An exposed strand edge, a patch of leucines and a scatter of mostly basic side chains lie side by side on this bacterial NIPSNAP family protein. A binder has to pair with backbone groups and cover nonpolar surface without stranding the neighboring charges away from water or a partner.

The target sequence is: MKTSDFAPIYPVNGDVPADGTPEFMRKNKMVFDFRVYTFKPGGIPAYMAAAGEVAVPIRKRHGIKLAGWYYGDVGELNQVTHIWAYEDLKHLKEGKEAVAADPEWTGNYIPRVRGLLVAQNTYLMNTAEFGPVPE

The starting design, an 80-residue minibinder, is: ELKIKVTVNLAAWHSSPEYYEYAIDELKDVAEDDPDYEVTFEVKFSDGTEKELTIIASNPEDKKAFKKFLKELREYLKKQ

The two are predicted to dock like this:
Amino acid sequence: MKTSDFAPIYPVNGDVPADGTPEFMRKNKMVFDFRVYTFKPGGIPAYMAAAGEVAVPIRKRHGIKLAGWYYGDVGELNQVTHIWAYEDLKHLKEGKEAVAADPEWTGNYIPRVRGLLVAQNTYLMNTAEFGPVPE
Amino acid sequence: ELKIKVTVNLAAWHSSPEYYEYAIDELKDVAEDDPDYEVTFEVKFSDGTEKELTIIASNPEDKKAFKKFLKELREYLKKQ
């Protein structure tokens, strides 16, 4: 299975612990906010437009990375899963506060999406070592 | 018709302030955004415990109940 003539490239004395410290204890791991929203029938096009035009730019200017945005095709109808990545829990707290205080959030985004949502289910998750990291 | 169900899943094994403040902030955000909606908050924990409250945030008695719910939830989470 070795695929290279070079020694494997590992961080030496980097952030990867050598001594068995549980990975979830690492300070530099990104934190993922999974949001599963259910909408009224026909609500996804309006929600997706508002998200792409307003919510995504707002989150990006506050350093919040989009890890995924998906809407239902087969399975649960009228459902969107959208996933946001933060550098750590401190950034999550501060980023969410900054977004909530953004005038475009309360003045533009929220009015556009009000009344579309019938349920939301949120999860705060860690990523596996092999999991993708958003750019 | 004016009903929203909000579920927050606290499956994390850390009960740090950032985790339970995340749950608190999610509940507050919905209440602030939809003050005239009947919102059912459901908070689920990894041990299977569920805590629930239904409010209309613009209602003064429900606002008091919501503040109490958040305080009790925070106290519960600190003991995790």

All structures here are computed, and every effect on binding is a judgment drawn from a model's assessment of the predicted interface, with nothing measured.

At the start, the binder's first strand pairs with target Val118, Gln120 and Thr122. Its first helix lies across target Leu89, Leu92 and Leu124 and forms salt bridges with target Arg35, Lys93 and Lys96. Each round mutates the parent, meaning the best design so far, and is compared with it.

Round 1 makes V30Q in the binder's helix, where Val30 only grazes target Gln120. The mutation is expected to enhance affinity, and the variant becomes the parent. Gln30 makes similarly faint contact, while binder Asp33 loses a backbone hydrogen bond to target Arg114 and binder Tyr37 comes off target Gly115. An amide may suit this polar neighborhood better than valine, but the contacts do not explain the gain.

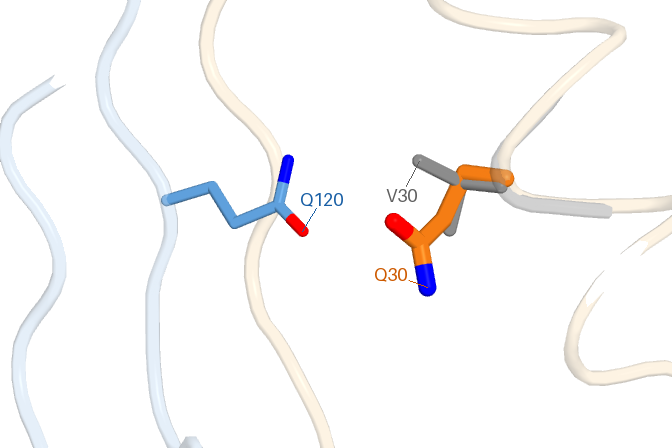
V30Q is shown near target Gln120 with the old binder laid onto the new pose, the old side chain in gray, the new one in orange and the target in blue. Only one of the repeated predictions is pictured each time, with dashes for its possible hydrogen bonds; a bond that most other predictions lack is treated as absent in the text.

Round 2 combines L2R/K3R/Y22H/E26K. On the binder's strand, Leu2 brushes target Arg114 and Gly115, and Lys3 brushes target Leu117 and Val118. On its helix, Tyr22 hydrogen-bonds to target Asp33 and rests against Leu92 and Leu124, while Glu26 pairs with target Arg35 and Lys96. The variant is predicted to bind far worse and cannot be placed reliably on the target. Putting a lysine between positive charges is a plausible cause, although no mutation is isolated.

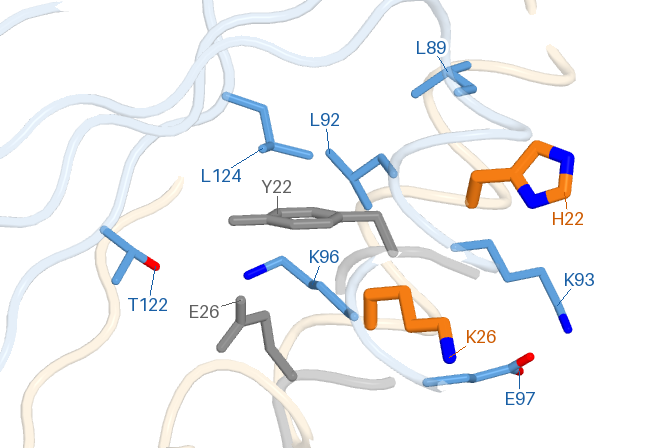
Y22H and E26K are shown with target Leu89, Leu92, Lys93, Lys96 and Leu124.

Round 3 tries L2Q/T7H/N9I/Y19W. Besides the lightly engaged Leu2, it replaces binder Thr7, whose backbone pairs with target Gln120 and Thr122; binder Asn9, which hydrogen-bonds to target Asn121 and Thr122; and binder Tyr19, which covers target Leu89 and Leu124. The set is predicted to destabilize the complex severely, and no dependable binding mode emerges. Isoleucine cannot supply asparagine's side-chain hydrogen bonds, which may contribute.

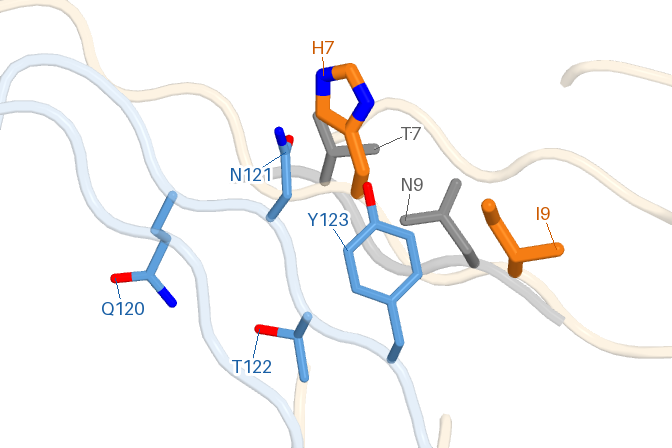
T7H and N9I appear alongside target Gln120, Asn121, Thr122 and Tyr123.

Round 4 makes Q30Y, replacing the helix glutamine that skims target Gln120. This is expected to reduce affinity sharply. With no trustworthy pose to inspect, one can only infer that a spot that accepts valine and glutamine lacks room for an aromatic ring.

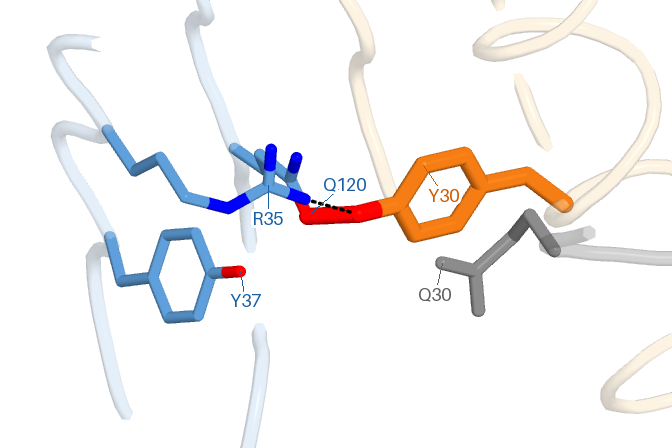
Q30Y is drawn with the target's Arg35, Tyr37 and Gln120.

Round 5 takes Y19W alone, at the helix tyrosine lying against target Leu89 and Leu124. Predicted binding is much worse, and the binder's placement becomes uncertain. The larger indole may fit poorly where the phenol sits. This mutation could by itself account for round 3, though that does not clear the others made there.

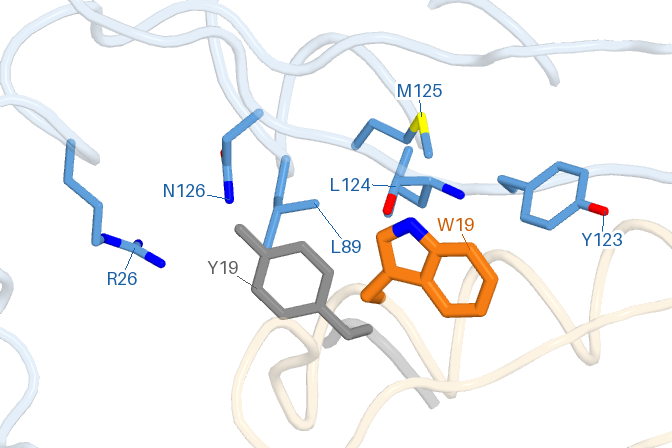
The Y19W variant is laid onto the parent's pose, near target Leu89, Tyr123, Leu124 and Asn126.

In round 6, E26D shortens the binder glutamate that bridges target Arg35 and Lys96 and sits close to the like charge of target Asp33. The variant is predicted to bind worse. Asp26 keeps the salt bridge to Lys96 but loses Arg35, and binder Glu18 slips off target Leu89. Because the charge is unchanged, reach is the likely issue.

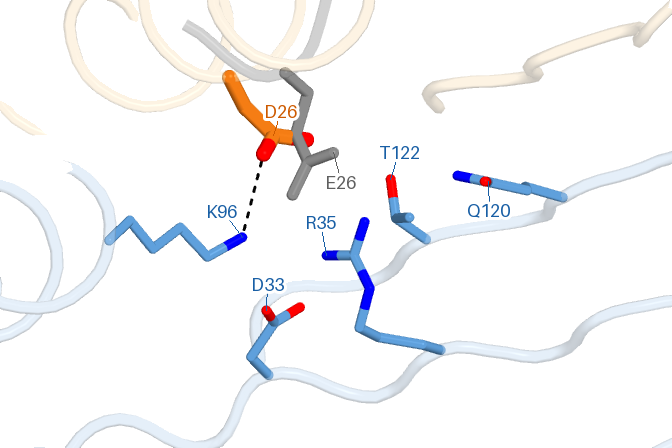
E26D is shown among target Asp33, Arg35, Lys96, Gln120 and Thr122.

Round 7 introduces D34Y in the loop after the binder's helix, where Asp34 makes glancing contact with target Arg114. The mutation is predicted to stabilize the complex and joins V30Q in the parent. Tyr34 lies against target Gln120 and hydrogen-bonds to it, and binder Asp33 gains a hydrogen bond to target Trp105. A ring with a polar tip offers both surface and a bonding partner, which probably outweighs the lost packing of binder Ile4 on target Leu117 and binder Tyr37 on target Arg114.

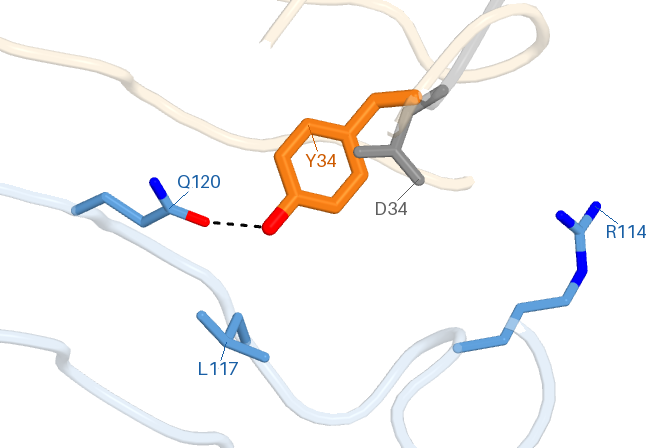
D34Y appears with target Arg114, Leu117 and Gln120.

Round 8 applies E18F/Y19N/Y34M/Y37G. In the binder's helix, Glu18 and Tyr19 touch target Leu89, and Tyr19 also reaches target Leu124. In its loop, Tyr34 bonds to target Gln120 and Tyr37 to the backbone of target Gly115. The combination is expected to reduce affinity greatly and yields no convincing docked structure. Stripping tyrosines from both ends of the interface probably costs packing and hydrogen bonds, but the individual effects cannot be separated.

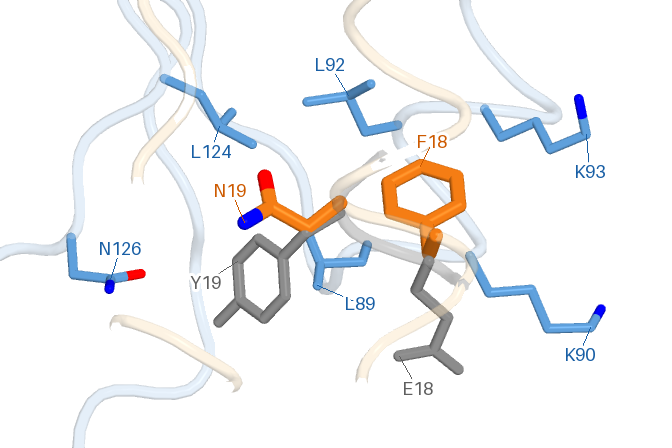
Y19N and E18F are drawn near target Leu89, Lys90, Leu92, Leu124 and Asn126.

Round 9 tests K3L on the binder's strand, where Lys3 scarcely meets target Leu117 and Val118. It is predicted to destabilize the complex strongly. Leu3 is just as peripheral, but neighboring Ile4 loses its packing against target Val118, Ala119 and Gln120. The harm therefore seems indirect, and a new salt bridge from binder Asp29 to target Lys96 does not offset it.

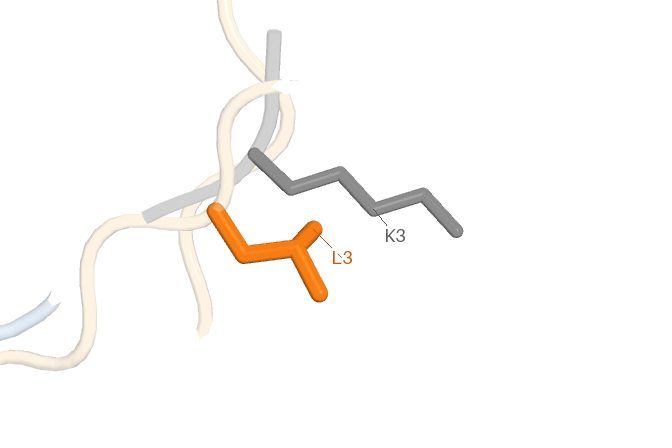
K3L is shown with no target residue close enough to draw.

Round 10 makes Y34E, exchanging the loop tyrosine that contacts and bonds to target Gln120. The variant is predicted to bind far worse. The pose shifts, with Glu34 leaning on target Arg114 and bonding to the backbone of Gly115. Binder Tyr22 and Glu26 gain contacts, but Ile4 again comes away from target Val118, Ala119 and Gln120. An acid here seems to favor the target's arginine loop, a poor trade for the hold on its strand.

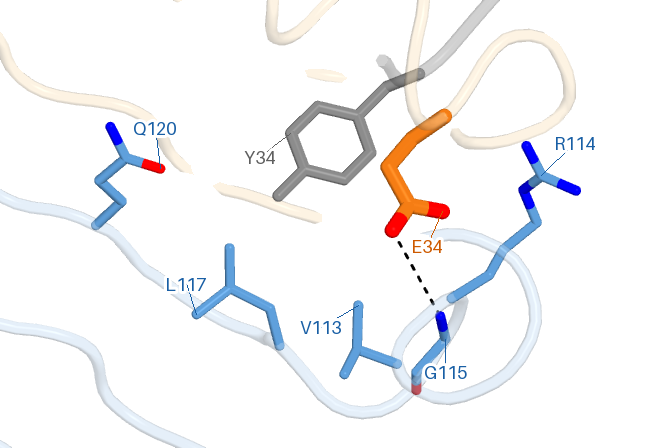
Y34E is shown with target Val113, Arg114, Gly115, Leu117 and Gln120.

In round 11, T7S removes a methyl group from the strand residue that pairs with target Gln120 and Thr122 and touches Asn121. Expected affinity is about the same, and the parent keeps Thr7. Ser7 preserves all these contacts, suggesting that the position works mainly through its backbone.

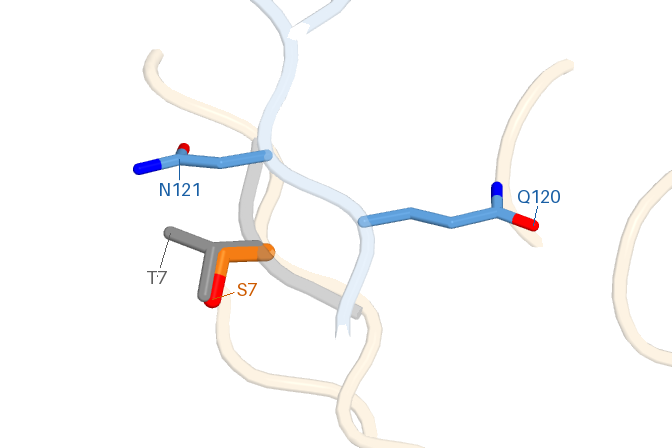
T7S appears beside target Gln120 and Asn121.

Round 12 places E26Y at the binder's salt bridges to target Arg35 and Lys96. The mutation is expected to reduce affinity drastically, leaving no reliable pose. Tyrosine is bulky and neutral, so together with E26D the result suggests that this position needs both negative charge and glutamate's length.

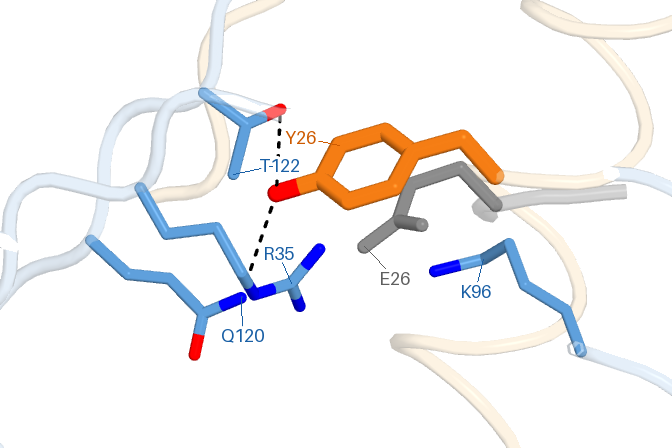
E26Y is drawn with target Arg35, Lys96, Gln120 and Thr122.

Round 13 makes K5F, where the backbone of binder Lys5 pairs with target Val118 and Gln120. The complex is predicted to be much less stable. Yet Phe5 keeps that pairing and adds contact with target Ala119, while binder Tyr37 settles against target Arg114. These contacts do not explain the loss, and they show that added packing need not improve a prediction.

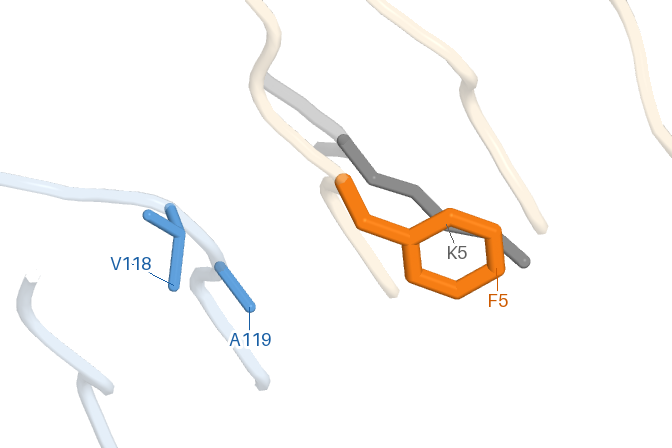
K5F is shown next to target Val118 and Ala119.

Round 14 tries L2N near the start of the binder's strand, where Leu2 now rests on target Arg114. Predicted binding is essentially unchanged, so the parent stands. Asn2 has no persistent target contact, and binder Asp33, Tyr34 and Tyr37 engage Arg114 instead. This may balance the losses, which include the hydrogen bonds to target Trp105 from Asp33 and to target Gln120 from Tyr34.

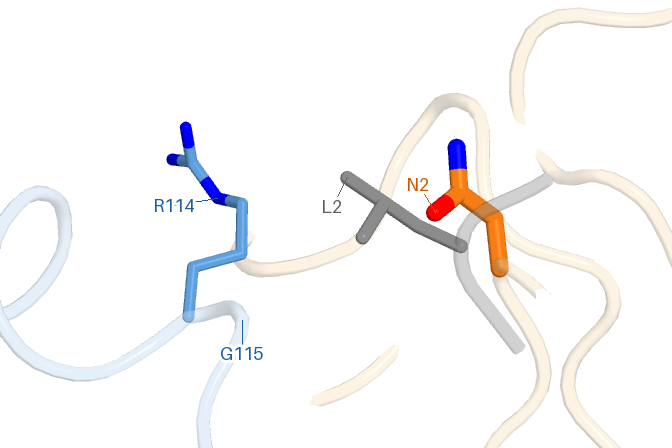
L2N appears with target Arg114 and Gly115.

Round 15 combines K5D/V6E/D25E/E38P. In the binder, Lys5 pairs with the target strand, Val6 grazes target Gln120, Asp25 forms a salt bridge with target Lys93, and Glu38 in the second strand has no lasting target contact. The variant is predicted to bind much worse, with no well-defined placement. Adjacent acids may disfavor the pairing strand, and proline may disrupt the binder's own sheet, but neither idea is tested separately.

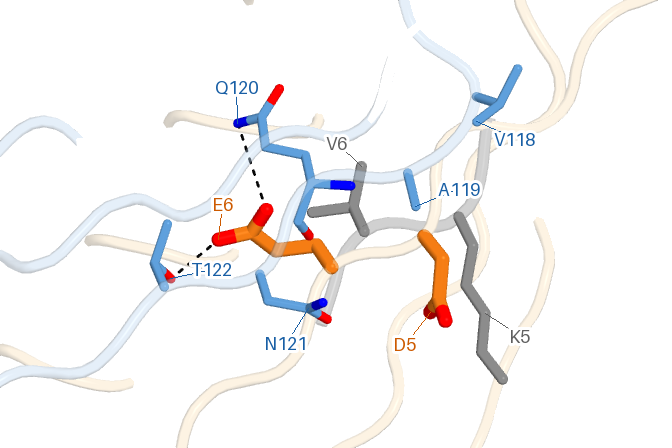
K5D and V6E are drawn along the target strand from Val118 to Thr122.

Round 16 makes V6F at the strand valine that lightly touches target Gln120. This is expected to reduce affinity. Phe6 presses against Gln120, while binder Tyr34 loses its hydrogen bond to that residue and binder Ile4 trades target Ala119 and Gln120 for Leu117. The ring probably displaces better partners, despite some added packing elsewhere.

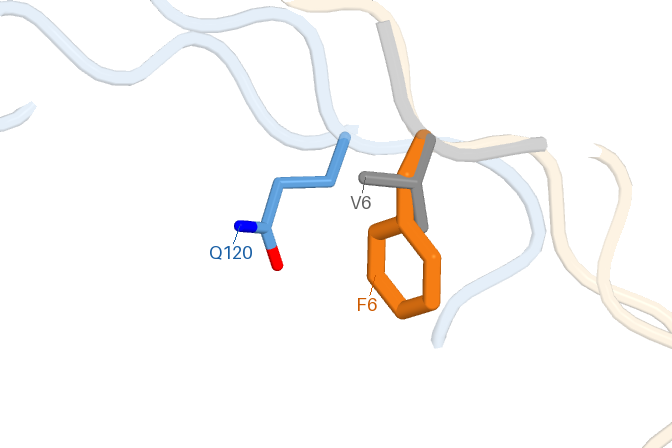
V6F is shown beside target Gln120.

Round 17 introduces N9H/E18Y/Y22M/D29H. On the binder's strand, Asn9 bonds to target Asn121 and Thr122 and touches Tyr123. On its helix, Glu18 meets target Leu89, Tyr22 bonds to target Asp33 and covers Leu92 and Leu124, and Asp29 just reaches target Lys96. The set is predicted to stabilize the complex and is carried forward.

Binder His9 keeps the backbone pairing with target Thr122 and both contacts and hydrogen-bonds to Asn121 and Tyr123. Along the helix, Tyr18 spans target Leu89 and Lys90, Met22 gives up the hydrogen bond but nestles among target Leu92, Lys93 and Leu124, and His29 lies against target Lys96 and Glu97. Broader coverage, including the nonpolar stems of the lysines, may explain the gain, though no single mutation can be credited.

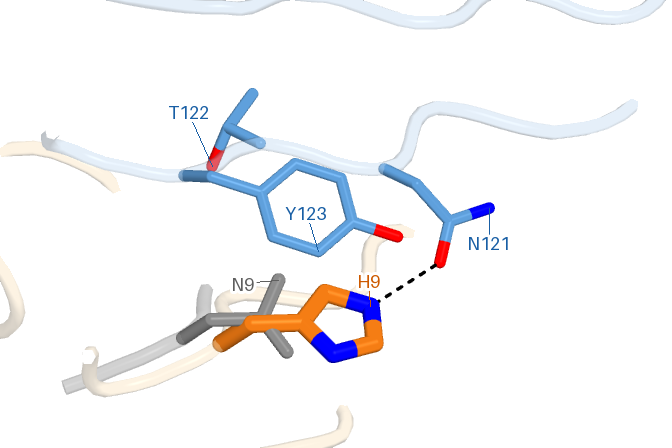
N9H is drawn with target Asn121, Thr122 and Tyr123.

The best design overall carries N9H/E18Y/Y22M/D29H/V30Q/D34Y. It is predicted to bind far better than the start, with a confidently modelled interface.

Its sequence is: ELKIKVTVHLAAWHSSPYYYEMAIDELKHQAEDYPDYEVTFEVKFSDGTEKELTIIASNPEDKKAFKKFLKELREYLKKQ

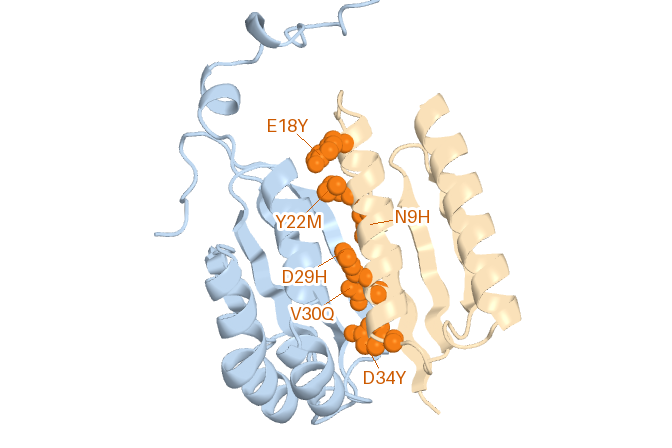
The whole final complex is shown with the target in pale blue, the binder in pale orange and the side chains that differ from the start as orange spheres.

On this target, the predictions favor a binder strand whose backbone at positions 5, 7 and 9 pairs with target Val118, Gln120 and Thr122, with the binder's nonpolar Ile4 seated alongside. Position 7 accepts threonine or serine, and position 9 carries a hydrogen-bonding side chain in every favored design. On the helix, they favor a full-length glutamate at 26 for target Arg35 and Lys96, tyrosine at 19 against target Leu124, and Tyr18, Met22 and His29 as a set with His9. Around target Gln120, they favor binder Gln30 and Tyr34, which both hydrogen-bond to it in the final model.

The predictions argue against shortening or neutralizing binder Glu26, putting an acid at 34, or replacing Lys3 with leucine or Lys5 with phenylalanine. They also disfavor extra aromatic bulk at binder positions 6, 19 and 30.